Student: How does an antibody grip a site where oily side chains sit among charged ones and exposed loop backbone? The target is an acyl-CoA thioesterase from Chromatiales.

Target sequence: MKPFKYSFQVPFQELDPAGILFFARLFDHAHDAWAALMAQTGHSLKSLLEAGNYLIPLAHAEADYLHPLKLDDSICITVTPEAVGNSSLGFSYRFHKGEILCATARTTHVFVDRQTGKPVPVPKKLCRELGIHSS

Starting antibody Fv: VH: QVQLQQSGAELARPGASVKLSCKASGYNVTEYWMQWLKQRPGQGLEWIGAISYKSGKAKFTQKFKDKATLTADKSSTTAYMQLSSLASEDSAVYYCARIDLFYYAFDYWGQGTTLTVSS VL: QAVVTQESALTTSPGETVTLTCRSSTGAITAHNYPNWVQEKPDHLFTGLIGGTSNRVPGVPARFSGSLIGDKAALIITGAQTEDEAIYFCALIGIDSVVFGGGTKLTVL

This is the structural model for those sequences.
Amino acid sequence: MKPFKYSFQVPFQELDPAGILFFARLFDHAHDAWAALMAQTGHSLKSLLEAGNYLIPLAHAEADYLHPLKLDDSICITVTPEAVGNSSLGFSYRFHKGEILCATARTTHVFVDRQTGKPVPVPKKLCRELGIHSS
Amino acid sequence: QVQLQQSGAELARPGASVKLSCKASGYNVTEYWMQWLKQRPGQGLEWIGAISYKSGKAKFTQKFKDKATLTADKSSTTAYMQLSSLASEDSAVYYCARIDLFYYAFDYWGQGTTLTVSS
Amino acid sequence: QAVVTQESALTTSPGETVTLTCRSSTGAITAHNYPNWVQEKPDHLFTGLIGGTSNRVPGVPARFSGSLIGDKAALIITGAQTEDEAIYFCALIGIDSVVFGGGTKLTVL
């Protein structure tokens, strides 16, 4: 599968008083990139969520900040889906300004039954749409 | 050498306006925002806001949004703060300062400008 | 907006280690508040010491260090000198704010 890419420009309102992207706003853009990737999976994820059987809470998020992101920087996020566990999916995010790697992030999402709140297996159709080989 | 040189002391009447300046030298001003701070006599510091030389856009503490106007001129490397509708509580020493991008610290400070508002 | 609280005054002796603390009304201080320490000496002489919790500004003596201790940010002066007598301000940086504490007057006797 080709890497999924998502782009944004750093907006003024997300800068801190030093003129650098406020650390927490990195995750807003990672989430936007994640949402765009999930929308690309066709109708399978949307159908599962609309059936009301699953919630997909975030279980973990981490980031490393390598180079400051400044006003009007054009940033390309490369999103890589990963198989992490039976009930969870990991995603990695690489933020580039041209050839410069500015930041990295990772998130872990857990599939849970809406009613019981207990973990459930990641749908196999979703793994195929993301190009992940489940065991 | 990085230097921040502020304008001289000001005396003003209530209801007037004043424009303070801060001339920066020794670095590329477009890479940093200029910070503005207020210190009343015998009291601590308040952050007023900051301005980008590059974009001309500013951020403010809510308290100062209707009190202060920030501008910056890249060609003269000078930042300005206009204070309007002056009142006695505006009597203070005002500082410009810079935040370093590697240390995330207030590394350079102007010498301060004293503003006295009296009837 | 957060209220940042510091000790109003501390007294130490030359050669002693002293710790100044900084607390936020909104909760524990973390690295993402970018705690700053600034020294004010007589006649409005301000010097940045520490930014981003523990990053020492170049030229600042090695006896000054910053850390997080429990829910607080701390400035530690290891082996205080008489010239360290000053007012020390803590500041926390948010997306649209910088909030200063009231300052700690350090006396070195």
């Amino acid at each position: 599968m080709k890497p999924f890419k998502y782009s944004f420009q750093v907006p003024f309102q997300e800068l801190d008083p030093a003129g650098i992207l406020f650390f927490a706003r990195l995750f807003d853009h990672a989430h936007d990139a994640w949402a765009a990737l999930m929308a690309q999976t066709g109708h399978s994820l949307k159908s599962l969520l609309e059936a009301g059987n699953y919630l997909i809470p975030l279980a973990h998020a981490e980031a490393d900040y390598l180079h400051p992101l400044k006003l009007d920087d054009s940033i390309c996020i490369t999103v890589t889906p990963e198989a992490v566990g039976n009930s969870s999916l990991g995603f990695s995010y690489r933020f580039h300004k041209g050839e410069i790697l500015c930041a990295t992030a990772r998130t872990t999402h857990v599939f849970v039954d809406r009613q019981t709140g207990k973990p459930v297996p990641v749908p196999k159709k979703l793994c195929r749409e993301l190009g992940i080989h489940s065991s | 050498q990085v230097q921040l040189q502020q304008s001289g002391a000001e005396l003003a009447r209530p209801g007037a306006s004043v424009k303070l300046s801060c001339k920066a030298s020794g670095y590329n001003v477009t890479e940093y925002w200029m910070q503005w701070l207020k210190q009343r006599p015998g009291q601590g510091l308040e952050w007023i806001g900051a301005i980008s030389y590059k974009s001309g856009k500013a951020k403010f503490t809510q308290k100062f949004k209707d009190k202060a106007t920030l501008t910056a001129d890249k060609s003269s490397t000078t930042a300005y703060m206009q204070l309007s509708s002056l009142a006695s509580e505006d009597s203070a020493v005002y500082y410009c300062a810079r935040i370093d991008l590697f240390y995330y610290a207030f590394d350079y400070w102007g010498q301060g400008t004293t503003l006295t508002v009296s009837s | 907006q957060a209220v940042v609280t510091q000790e109003s005054a501390l007294t130490t002796s030359p050669g002693e280690t002293v710790t100044l603390t900084c607390r936020s009304s909104t909760g524990a201080i973390t690295a993402h508040n970018y705690p700053n320490w600034v020294q004010e000496k007589p006649d409005h002489l301000f010097t940045g010491l520490i930014g981003g919790t523990s990053n020492r500004v170049p030229g600042v003596p090695a006896r000054f260090s910053g850390s997080l201790i429990g829910d607080k940010a701390a400035l530690i002066i290891t082996g205080a000198q008489t010239e360290d007598e000053a007012i020390y301000f803590c500041a926390l940086i948010g997306i649209d704010s910088v909030v200063f504490g009231g300052g700690t007057k350090l006396t070195v006797l």

Tutor: It has to cover the nonpolar surface while accommodating the polar groups. The starting design gathers around the target loop from L15 to I20, reaching out to F12, F22 and K70. All structures and binding changes here are computed, with none measured at the bench. Binder residues are marked HC or LC for heavy or light chain, numbered sequentially along each; unmarked residues are the target's. Each variant is compared with the reference, the best design so far.

Student: What does HC W33→V + HC Q35→W do?

Tutor: Predicted binding is far weaker. HC W33 lies against F12, L15, P17 and G19, while HC Q35 hydrogen-bonds to the backbone of P17. The variant has no reliable placement. Valine may cover too little of the loop, or the new tryptophan may crowd it.

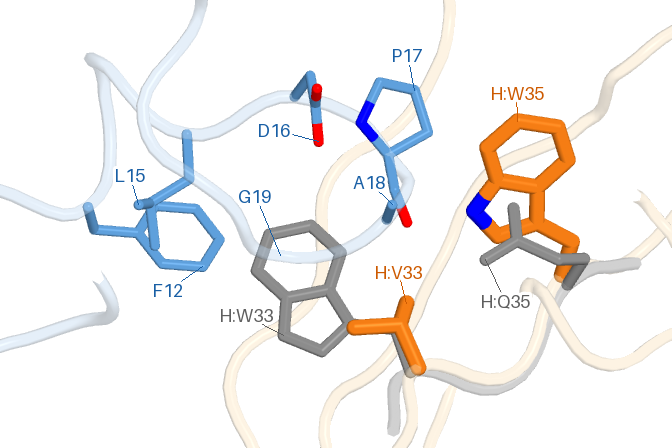
HC W33→V + HC Q35→W overlaid on the reference pose near F12 and L15 to G19, with old side chains gray, new ones orange and target residues blue. The close-ups each come from a single predicted structure, whose polar contacts are dashed; some don't hold up in repeat predictions, and the text doesn't count them.

Student: And HC K59→S + HC L101→I + HC Y104→N + LC I93→V?

Tutor: Binding is predicted to be much weaker, with no dependable pose. In the reference, HC K59 touches F12 and bonds to the L15 backbone, HC L101 and HC Y104 cover A18 and I20, the tyrosine bonds to D16, and LC I93 meets P17. No single replacement can be blamed.

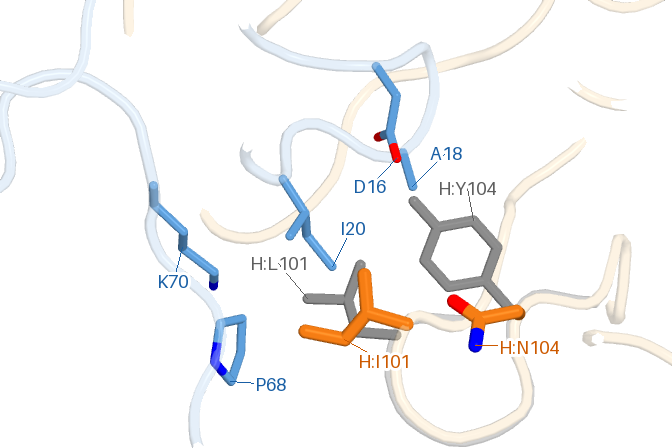
HC L101→I + HC Y104→N overlaid on the reference pose near D16, A18 and I20.

Student: What about HC W33→V + HC I99→T + LC G94→L + LC S97→I?

Tutor: Again, predicted binding is far weaker and the pose uncertain. The tryptophan ring goes, and HC I99, which rests on A18, becomes more polar. LC G94 and LC S97 only graze the target around P17, but larger residues might not fit. Both variants with valine at HC 33 fare badly, though neither isolates it.

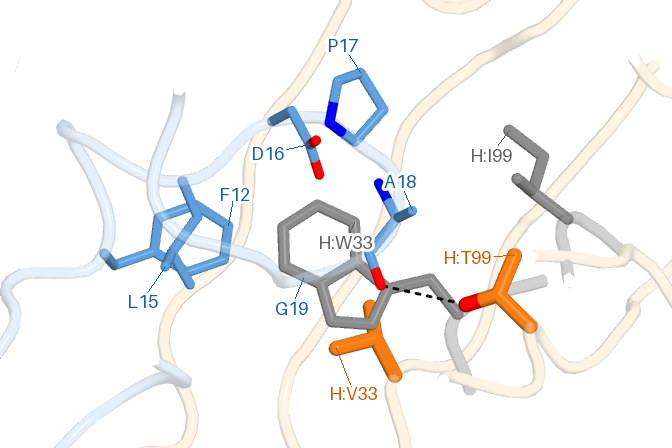
HC W33→V + HC I99→T beside F12 and L15 to G19.

Student: How does HC Y104→D fare alone?

Tutor: It gives much weaker predicted binding. Tyrosine hydrogen-bonds to D16 and covers A18 and I20, whereas the variant finds no convincing position. Aspartate probably costs that nonpolar cover while bringing a negative charge near D16.

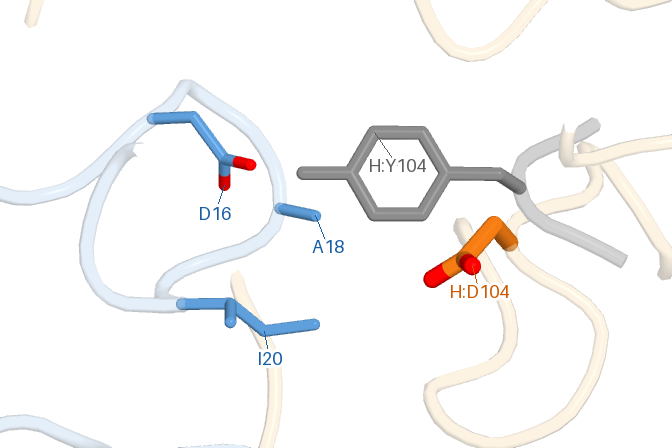
HC Y104→D beside D16, A18 and I20.

Student: And HC K59→D?

Tutor: Predicted binding is far weaker here too, without a trustworthy pose. Lysine can lay its long chain against F12 and donate a hydrogen bond to the L15 backbone. Short, negatively charged aspartate presumably does neither.

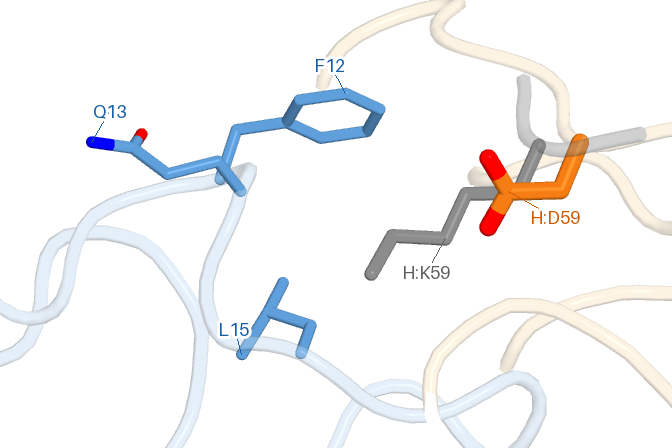
HC K59→D beside F12, Q13 and L15.

Student: What comes of HC S55→G + HC L101→F + LC Y34→K + LC S97→T?

Tutor: Predicted binding is about the same. Phenylalanine at HC 101 keeps I20 and trades A18 for P68 and K70. Faint contacts disappear, from HC 55 to F12 and L71 and from LC 34 to F23, while LC 97 still brushes P17. These positions seem to allow some variety.

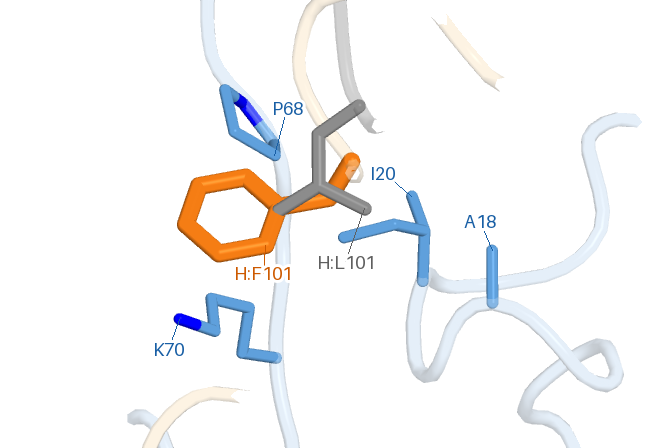
HC L101→F beside A18, I20, P68 and K70.

Student: And of HC L101→I + LC Y34→L + LC G94→S + LC D96→Y?

Tutor: There is little change in predicted binding, so the starting design remains the reference. HC I101 holds I20 and exchanges A18 for P68, and the new LC residues only skim the target. Since this isoleucine is tolerated here, the earlier loss involving it more likely came from its companions.

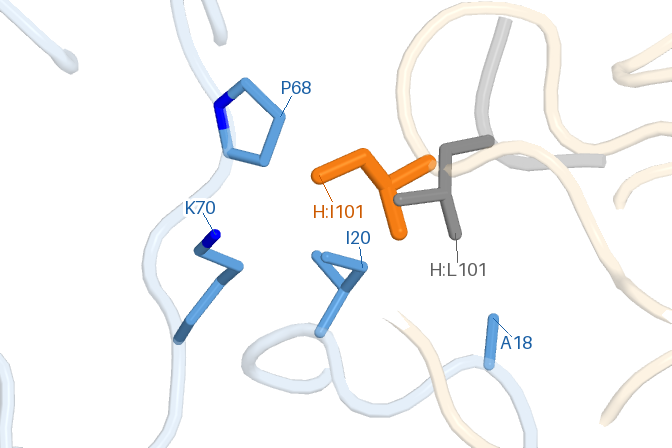
HC L101→I beside A18, I20, P68 and K70.

Student: What does LC I95→R + LC D96→N do?

Tutor: Predicted binding is stronger, and this variant becomes the reference. LC I95 touched E14, F22 and R25; arginine keeps F22 but sits near the likewise positive R25. LC N96 lightly meets L15 and P17, where aspartate had no lasting contact. Removing a negative charge near a loop bearing E14 and D16 may help, but the contacts do not clearly explain the gain.

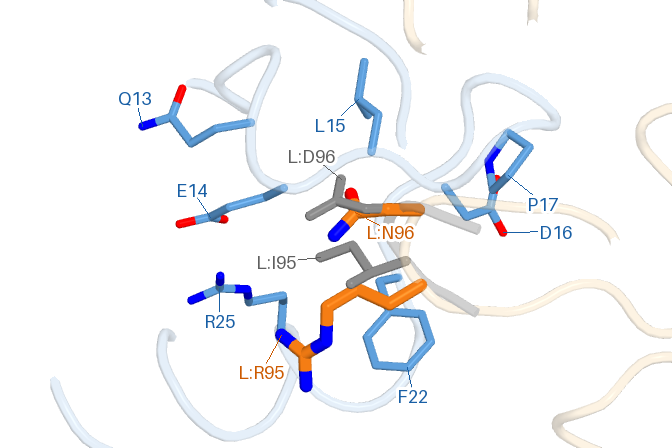
LC I95→R + LC D96→N beside E14, L15, P17, F22 and R25.

Student: How about LC H32→R + LC R95→N?

Tutor: That pair has weaker predicted binding. LC H32 lies against F23 and Y65, while arginine retains only F23. LC N95 keeps F22 and removes the like-charge pairing, but elsewhere HC K54 loses its hydrogen bond to the L71 backbone. The lost contacts may outweigh any relief from repulsion.

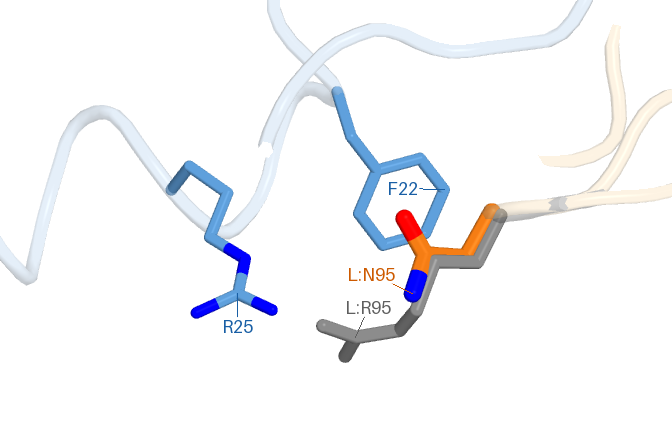
LC R95→N beside F22 and R25.

Student: What happens with HC W33→F?

Tutor: Binding is predicted to be stronger, and the replacement is carried forward. Phenylalanine covers the same residues as the reference's tryptophan: F12, L15, P17, A18 and G19. Meanwhile HC K54 gains contact with L71, and HC K59 with D16. Perhaps the smaller ring preserves the cover while letting its neighbours settle closer.

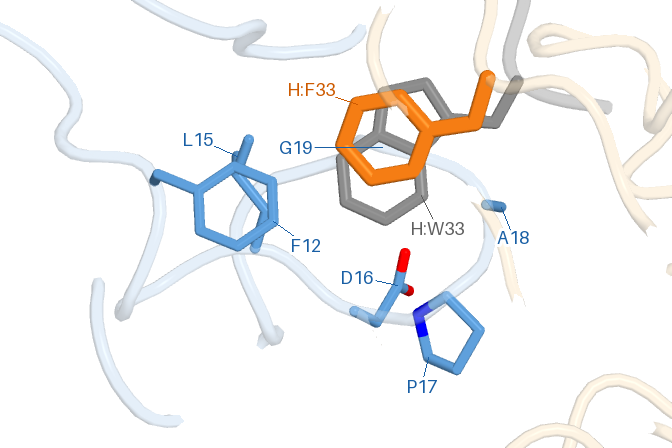
HC W33→F beside F12 and L15 to G19.

Student: And LC S97→A?

Tutor: Predicted binding is essentially unchanged, so serine stays. Both residues just graze P17, suggesting that the hydroxyl contributes little.

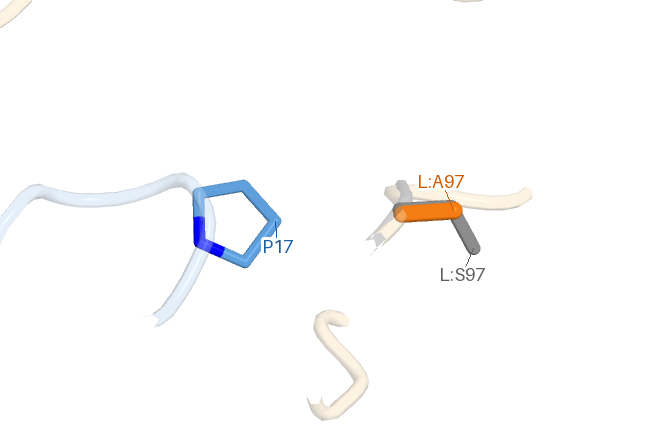
LC S97→A beside P17.

Student: What about HC S55→N + LC N96→A?

Tutor: Predicted binding stays level, and neither is kept. HC N55 rests on L71, where serine only brushed F12 and L71. LC A96 still skims P17 but no longer L15, against which HC K59 now lies. Added contact need not bring a predicted gain.

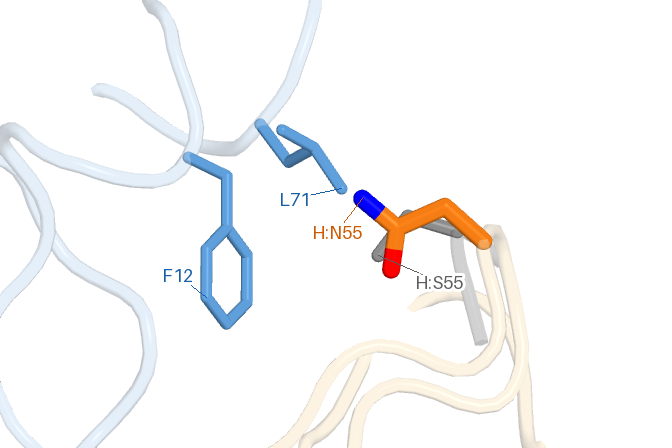
HC S55→N beside F12 and L71.

Student: How does HC K57→L compare?

Tutor: It roughly matches the reference in predicted binding and is not adopted. Leucine leans on F12 as lysine does, so this contact probably depends on hydrocarbon more than charge.

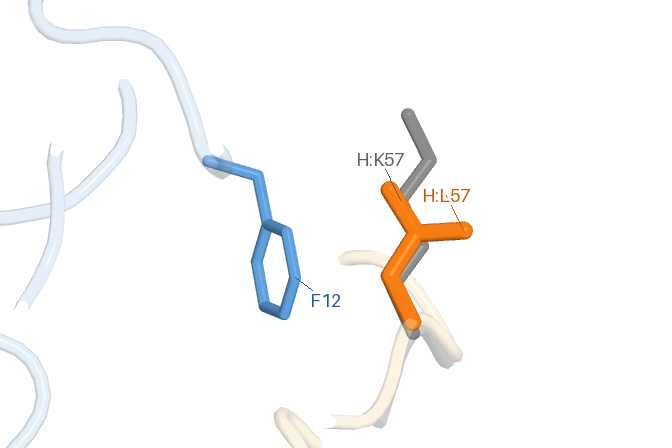
HC K57→L beside F12.

Student: And HC Y104→M + LC N96→L?

Tutor: Predicted binding hardly moves, and the reference stands. Methionine keeps I20 but gives up A18 and D16, hydrogen bond included, while LC L96 grazes P17. HC L101 picks up A18 and HC K59 gains packing against L15, though HC F102 loses H67 and P68. Set beside the aspartate result, this suggests that nonpolar bulk at HC 104 matters more than the hydrogen bond.

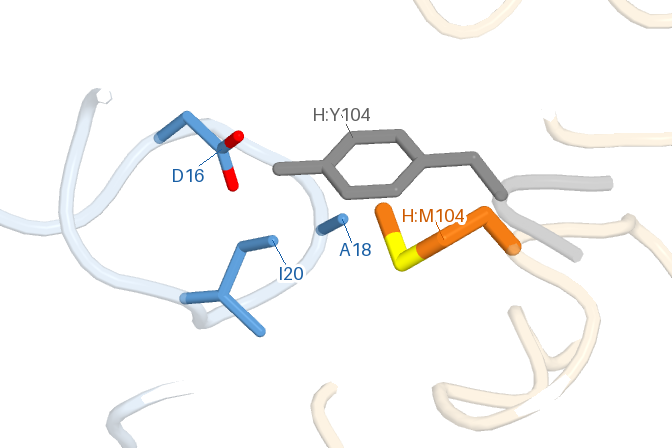
HC Y104→M beside D16, A18 and I20.

Student: What does HC L101→T + HC Y103→L + LC A31→K + LC V98→I do?

Tutor: It makes predicted binding stronger, and all four enter the reference. HC T101 adds P68 to the I20 and K70 contacts of leucine, and LC I98 meets P17 as valine did. HC E31 gains a backbone hydrogen bond to K70. HC 103 and LC 31 have no stable target contact before or after. A closer fit around K70 is plausible, but the credit belongs to the group.

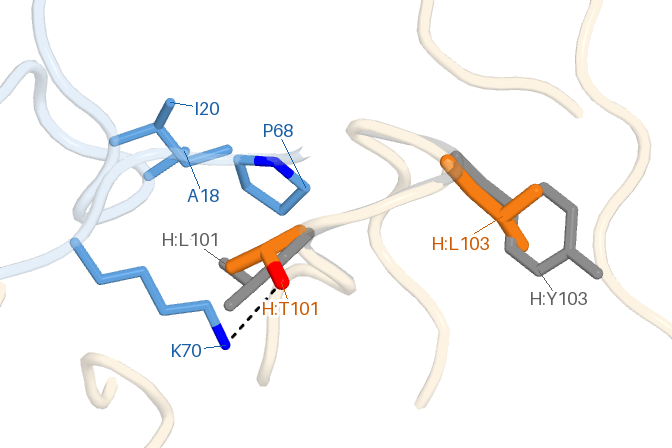
HC L101→T + HC Y103→L with A18, I20, P68 and K70.

Student: Which design is best overall?

Tutor: That one, with far stronger predicted binding than the start and a confidently modelled interface. It carries HC W33→F + HC L101→T + HC Y103→L + LC A31→K + LC I95→R + LC D96→N + LC V98→I.

Final sequence: VH: QVQLQQSGAELARPGASVKLSCKASGYNVTEYFMQWLKQRPGQGLEWIGAISYKSGKAKFTQKFKDKATLTADKSSTTAYMQLSSLASEDSAVYYCARIDTFLYAFDYWGQGTTLTVSS VL: QAVVTQESALTTSPGETVTLTCRSSTGAITKHNYPNWVQEKPDHLFTGLIGGTSNRVPGVPARFSGSLIGDKAALIITGAQTEDEAIYFCALIGRNSIVFGGGTKLTVL

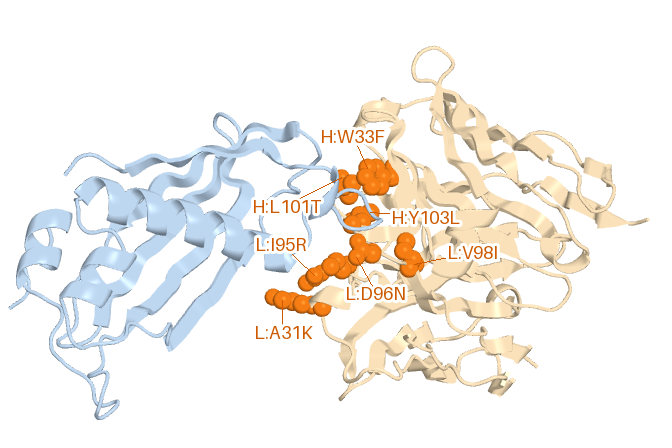
The whole final complex, with the target pale blue, the binder pale orange and side chains that differ from the start as orange spheres.

Student: So what does this target want from a binder?

Tutor: The predictions favor nonpolar cover over F12 and the L15 to I20 loop. That means an aromatic ring at HC 33, with phenylalanine preferred to tryptophan, and a large, mostly nonpolar residue at HC 104. HC W47 and LC I98 surround P17, and HC I99 covers A18. Hydrogen-bond donors, HC Q35 and HC K59, hold the loop's backbone.

Around that centre, the favored design pairs HC E31 with K70 in a salt bridge, bonds HC K54 to the L71 backbone, and sets HC F102 against H67 and P68 and LC H32 against F23 and Y65. Arginine and asparagine are favored as a pair at LC 95 and LC 96, while HC 55, HC 57, HC 101 and LC 97 accept some variety. The predictions argue against aspartate at HC 59 or HC 104 and, less certainly, against valine at HC 33 or shrinking several loop-facing side chains together.